Substitutions in a minibinder against a VapC family toxin

The target was a bacterial VapC family toxin from a type II toxin-antitoxin system.

Target sequence: MIALLDTSALIWALETSPRLSATARAVIEDASNVILVSVVSAWEIEIKKALGRLAIPDNLEETIEAAGFVKRLVTFGDVRHLATLPRHHKDPFDRMLVAQAIGEGIPLISSDPQIARYRIQVIW

Starting binder sequence: QLDKAARSFERALRRYARRIAVEQGSDTPESVRRILKRLLRRIIEANPGDLTARGRAARRILEELQ

In silico complex, binder last:
């Protein structure tokens, strides 16, 4: 399958954190799956680093690729999908990740209960 | 010959390549194949030495496409 990581799931996967659910870990580690990482998550991570809320090495892009994840850029198509989203989230990063998952027709790997309010498949 | 997991990975990655092609305004078999090859090369470059299952699958799939 193809699945998109949310930012927290990405961080926990790269840290080998026990906060990553067994279900999410199994999907991420299965070599038959394509795991997408949005540049939106990289952007959010840089904001958190600048605020002192997160300690992630400066080689994030290289680390993502070495994990076998596929980078996904932001497109104007993604922005258009944003305009049609219900107002369940106020976090612009989470809203963009949901828009990308909807546009791809793929599940989002996320522990956030607010994601369940959208009409998308959630893996956790 | 590719195993079942590598074939599943190829199908998933090709689906993503097709989505990119549609977004670029060109959903032809040639456009999809070109994008798929580009994605495979990036995976191979990031996973040198055949150390990961995804890296090994990407190399074998790319070899079949050439």
């Amino acid at each position: 399958m193809i699945a998109l990581l949310d930012t927290s799931a990405l961080i926990w996967a790269l840290e080998t954190s026990p906060r990553l659910s067994a279900t999410a870990r199994a999907v991420i580690e299965d070599a038959s799956n394509v795991i997408l990482v949005s540049v939106v998550s990289a952007w959010e991570i840089e904001i958190k680093k600048a605020l002192g809320r997160l300690a992630i090495p400066d080689n994030l892009e290289e680390t993502i690729e070495a994990a076998g994840f596929v980078k996904r850029l932001v497109t104007f198509g993604d922005v258009r999908h944003l305009a049609t989203l219900p107002r369940h989230h106020k976090d612009p990063f989470d809203r963009m990740l949901v828009a990308q998952a909807i546009g791809e027709g793929i599940p989002l790997i996320s522990s956030d209960p607010q994601i369940a309010r959208y009409r998308i498949q959630v893996i956790w | 010959q590719l195993d079942k997991a590598a074939r599943s990975f190829e199908r998933a990655l090709r689906r993503y390549a097709r989505r990119i092609a549609v977004e670029q305004g060109s959903d032809t078999p040639e456009s999809v194949r070109r994008i798929l090859k580009r994605l495979l090369r990036r995976i191979i470059e990031a996973n040198p030495g055949d150390l990961t299952a995804r890296g090994r699958a990407a190399r074998r799939i790319l070899e079949e496409l050439q």

All structures and outcomes here were computed, with each variant judged on its predicted interface and none by experiment.

1. Leu39Gln replaced a leucine in the binder's second helix that only grazed the target's Val70. The variant scored below the starting design, which remained the incumbent. No reliable binding arrangement was predicted for it. With so little target contact to lose, the cost may have come from placing a polar amide where the binder's own helices needed hydrophobic packing.

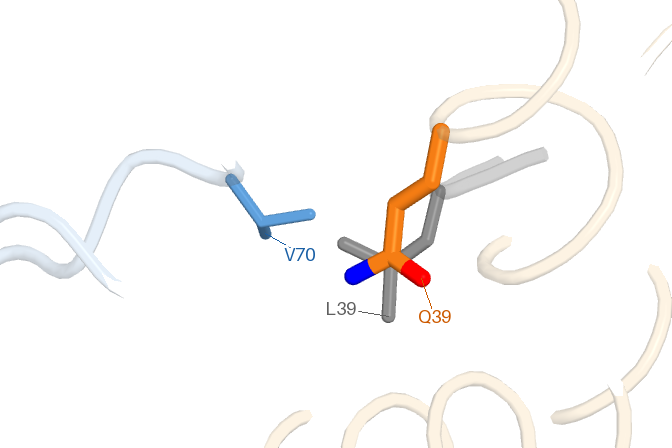
Leu39Gln beside the target's Val70, with the old side chain in gray, the new one in orange and the target in blue. Dashes in these pictures mark polar contacts in a single prediction; the text counts only contacts that most of the models share.

2. Arg42Ala removed a long, positive side chain from the second helix, where it had no consistent contact with the target. The substitution was computed to be unfavorable. Alanine brushed the target's Glu65, and the loss may reflect a weaker electrostatic attraction to that acidic residue.

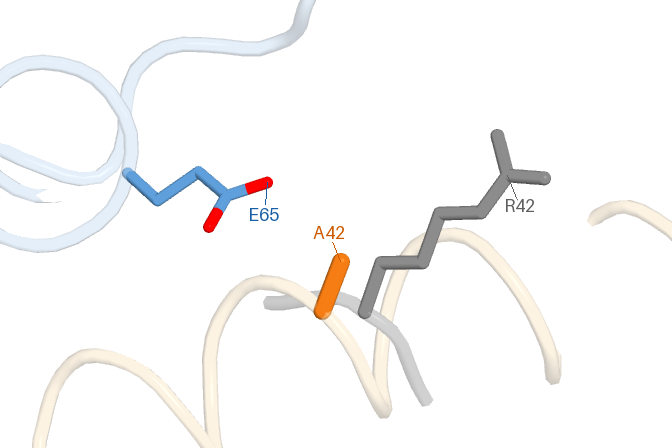
Arg42Ala with the target's Glu65.

3. Gly55Ala added a methyl group to a third-helix residue that had no stable contact with the target. This variant scored above the incumbent and replaced it. Alanine made no steady contact either, but it favors a helix more than glycine does and may have stiffened the segment carrying the binder's Arg54.

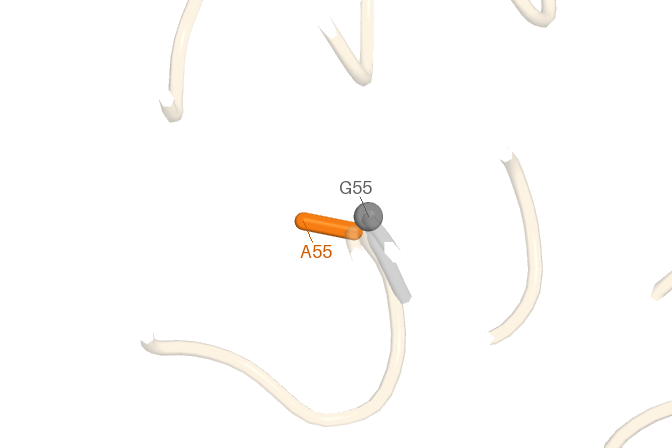
Gly55Ala, with no target residue near enough to be drawn.

4. Arg54Leu changed that neighboring arginine, which hydrogen-bonded to the target backbone at Ile28, Asp30 and Asn33 and lay against Ala31 and Gly68. The result scored far below the incumbent, and its position on the target could not be predicted with confidence. A leucine side chain cannot donate hydrogen bonds, so the arginine's hold on this stretch of backbone was probably a principal anchor.

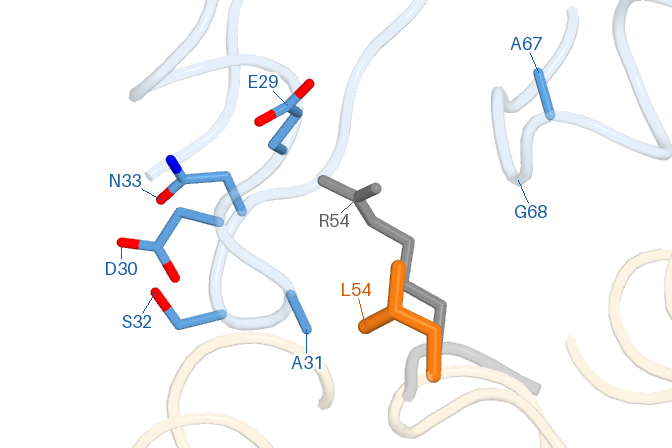
Arg54Leu laid onto the earlier design's pose, near target residues Glu29 to Asn33, Ala67 and Gly68.

5. Arg15Asn shortened a first-helix residue that rested on the target's Ile2 and hydrogen-bonded to the backbone of its Glu104. The change was computed to be unfavorable. Asparagine, presumably too short to span the gap, kept no steady contact. The binder's Arg19 also lost a hydrogen bond to the backbone of target Gly103, while its Asn47 gained one to the backbone of target Glu65.

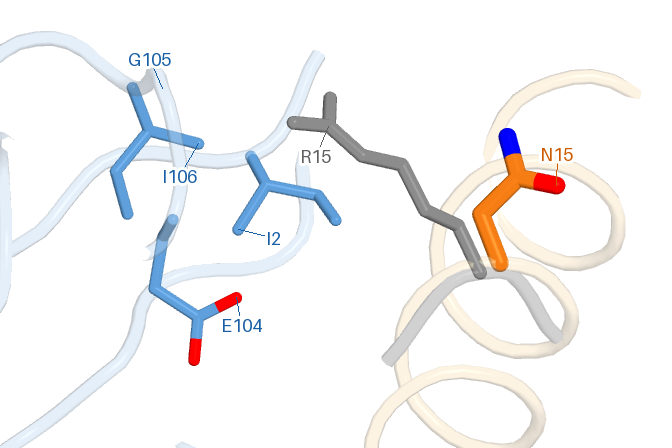
Arg15Asn with the target's Ile2, Glu104, Gly105 and Ile106.

6. Phe9Tyr added a hydroxyl to a first-helix residue that packed against the target's Ser32, Asn33 and Val34 and formed a main-chain hydrogen bond with Ser32. The substitution was computed to be favorable, and the variant became the incumbent, now carrying Phe9Tyr/Gly55Ala. Tyrosine kept the same contacts, which therefore did not explain the gain. A ring with a polar tip may simply have suited the edge of this polar loop.

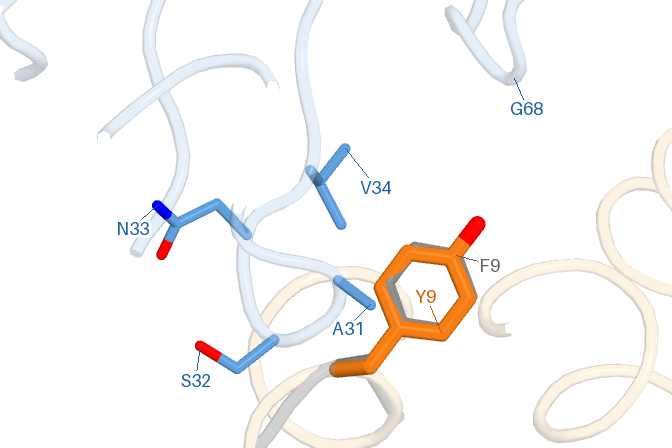
Phe9Tyr with target residues Ala31 to Val34 and Gly68.

7. Leu39Gln was tried again in this background, where the leucine still made only a glancing contact with the target's Val70. It scored far below the incumbent. Glutamine retained that marginal contact, but the binder's Arg15 lost a hydrogen bond to the backbone of target Gly105. Such a remote effect would fit a disturbance of the binder's internal packing.

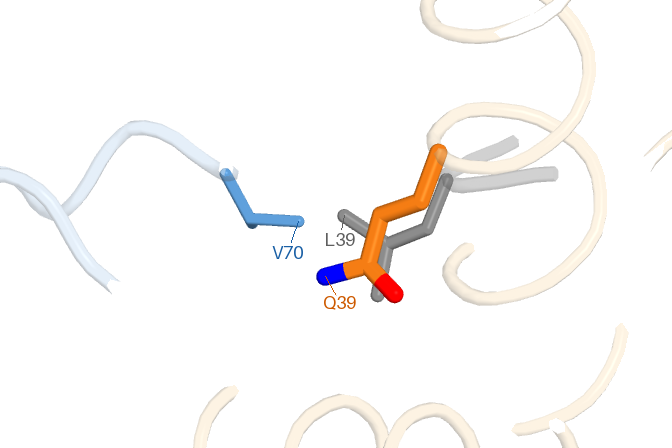
Leu39Gln with the target's Val70.

8. Ala5Tyr placed a large ring near the start of the first helix, where alanine had just reached the target's Ser32. This was computed to be strongly unfavorable. Tyrosine packed against the target's Ala31 and Ser32, and the binder's Asn47 gained a hydrogen bond to the backbone of target Ala66. However, the binder's Tyr9 and Arg15 lost their hydrogen bonds to the target backbone at Ser32 and Gly105, respectively. The rigid ring may have pushed the helix out of position.

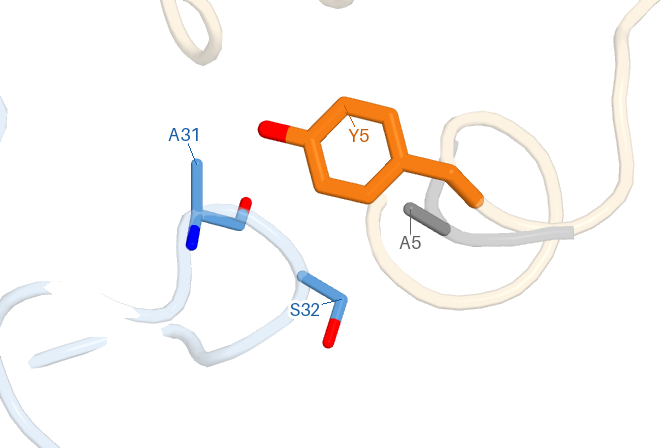
Ala5Tyr with the target's Ala31 and Ser32.

9. Arg42Glu reversed the charge of a second-helix residue that still had no persistent target contact. The variant scored far below the incumbent. Glutamate made no steady contact, but repulsion from the target's nearby Glu65 would fit both this result and the milder penalty for neutral alanine.

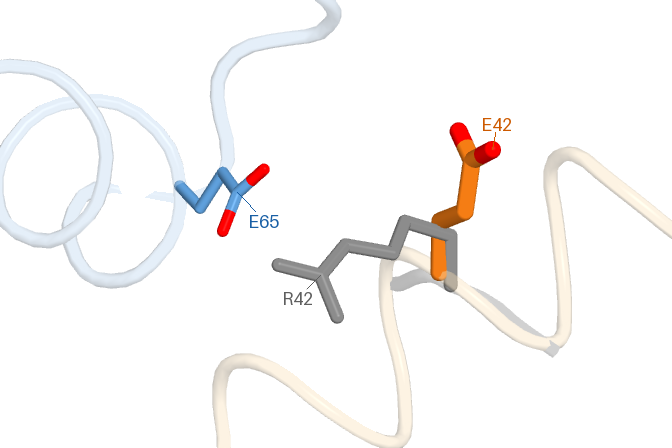
Arg42Glu with the target's Glu65.

10. Ala5Met put a long, flexible side chain in place of the alanine that grazed the target's Ser32. It scored about level with the incumbent, which was retained. Methionine lay against the target's Ala31 and Ser32, while the binder's Tyr9 lost its main-chain bond to Ser32. Gain and loss may have cancelled, with methionine bending more readily than tyrosine to fit the space.

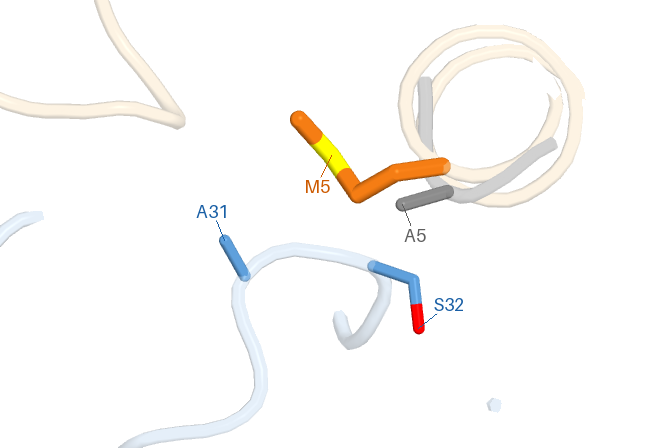
Ala5Met with the target's Ala31 and Ser32.

11. Tyr9Leu exchanged the aromatic residue that covered the target's Ser32, Asn33 and Val34, and bonded to the Ser32 main chain, for a branched aliphatic one. The computed effect was strongly unfavorable. Leucine kept only the packing against Ser32. The binder's Arg15 lost its backbone partner at target Gly105, although its Asn47 gained one at target Ala66. The loop appeared to need the broad, flat face that phenylalanine and tyrosine both supplied.

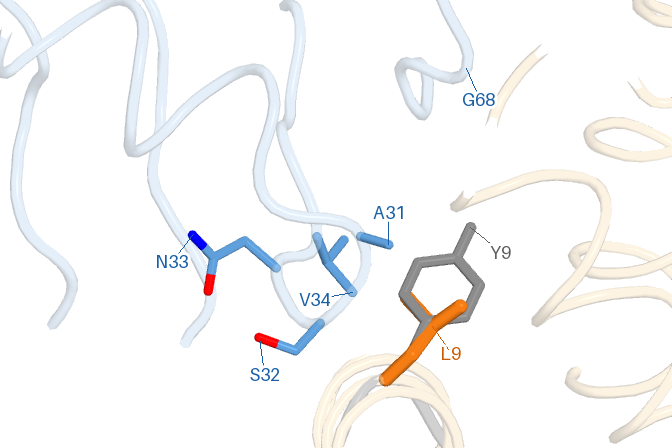
Tyr9Leu with target residues Ala31 to Val34 and Gly68.

12. Ala53Gln lengthened a third-helix residue that was in faint contact with the target's Ala31. The substitution was computed to be roughly neutral and was not carried forward. Glutamine packed more fully against Ala31, suggesting that a flexible side chain could be accommodated there but added little.

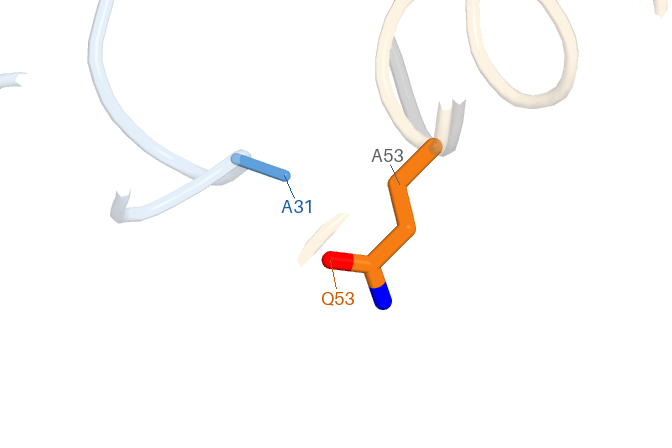
Ala53Gln with the target's Ala31.

13. Leu39Asp introduced a negative charge in place of the second-helix leucine that skimmed the target's Val70. This variant scored far below the incumbent and had no dependable predicted placement on the target. Aspartate is costly to bury and poor at forming helices, so the result supported a structural role for the leucine.

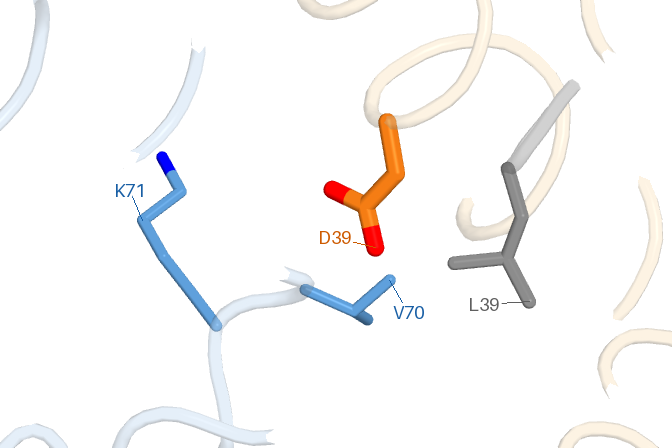
Leu39Asp with the target's Val70 and Lys71.

14. Ala53Phe substituted an aromatic ring for the alanine that lightly touched the target's Ala31. It was computed to be strongly unfavorable. Phenylalanine packed against Ala31, as glutamine had, but the binder's Tyr9 lost its main-chain bond to target Ser32. That bond had also been lost in the neutral Ala5Met, so it was probably not the whole cause. The stiff ring may have crowded the loop held by the binder's Arg54.

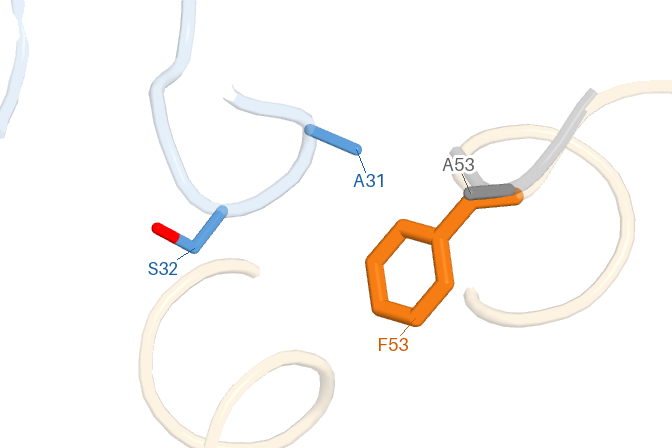
Ala53Phe with the target's Ala31 and Ser32.

15. Ala5Pro introduced a backbone constraint early in the first helix, at the alanine that brushed the target's Ser32. The variant scored above the incumbent and took its place. Proline made the same light contact. It is often well accommodated where a helix begins, and may have ordered this end of the binder without crowding the target.

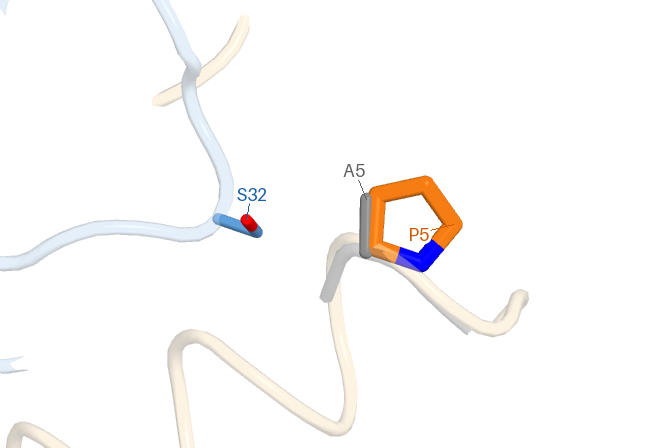
Ala5Pro with the target's Ser32.

16. Glu64Phe replaced an acidic residue near the end of the third helix, which had no regular contact with the target. It scored below the incumbent and was not kept. Phenylalanine found no steady partner on the target, and the binder's Tyr9 lost its main-chain bond to target Ser32. The contacts offered no clear reason for this distant effect.

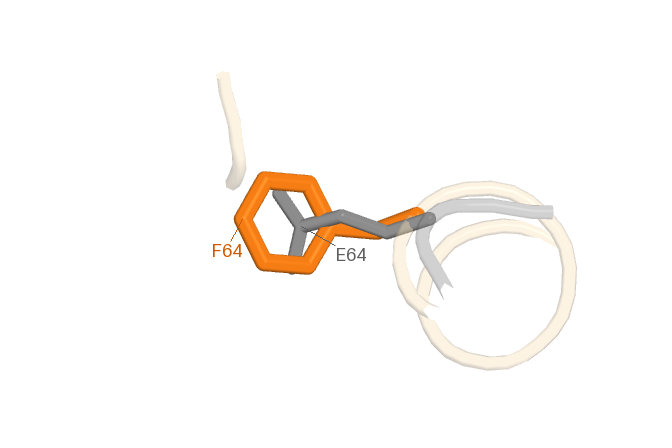
Glu64Phe, with no target residue near enough to be drawn.

The best design overall was Ala5Pro/Phe9Tyr/Gly55Ala, which scored far above the starting design and had a confidently predicted interface.

Final binder sequence: QLDKPARSYERALRRYARRIAVEQGSDTPESVRRILKRLLRRIIEANPGDLTARARAARRILEELQ

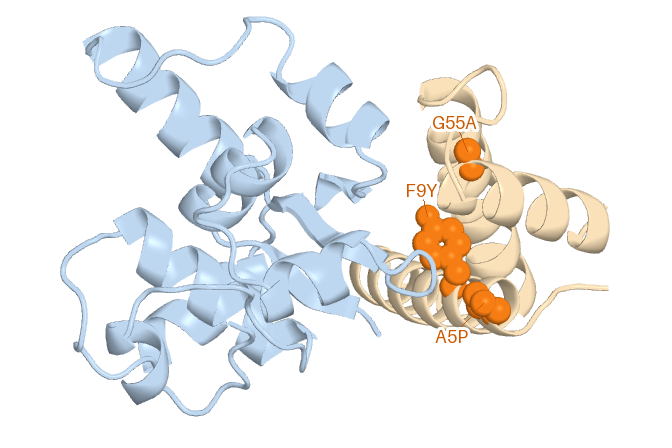
The final complex, with the target in pale blue, the binder in pale orange and the side chains that differ from the start as orange spheres.

The predictions favored a binder that held the target's backbone at two sites with long hydrogen-bond donors. Binder Arg54 engaged target Ile28, Asp30 and Asn33, while binder Arg15 engaged target Glu104 and Gly105. They also favored an aromatic ring at binder position 9, preferably tyrosine, over target Ser32 to Val34. Arginine was preferred at position 42, and in the final model it formed a salt bridge with target Glu65 despite the nearby positive charge of target Lys71.

Other contacts in the final model were not tested by substitution. The binder's Ala12 and Leu13 covered target Val34, its Tyr16 lay against target Leu36, Val70, Arg72 and Glu104, and its Arg19 formed a salt bridge with Glu104. Its Ala46 and Asn47 met target Glu65 and Ala66, and its Glu23 rested on target Thr75.

At the margins of the interface, the predictions favored residues likely to support the binder's fold: proline at 5, leucine at 39 and alanine at 55. They disfavored shortening the arginines at 15 and 54, removing the ring at 9, placing polar residues at 39 and removing or reversing the charge at 42. Aromatic rings at 5, 53 and 64 were also predicted to be harmful, and extra packing against the target's Ala31 brought no computed benefit.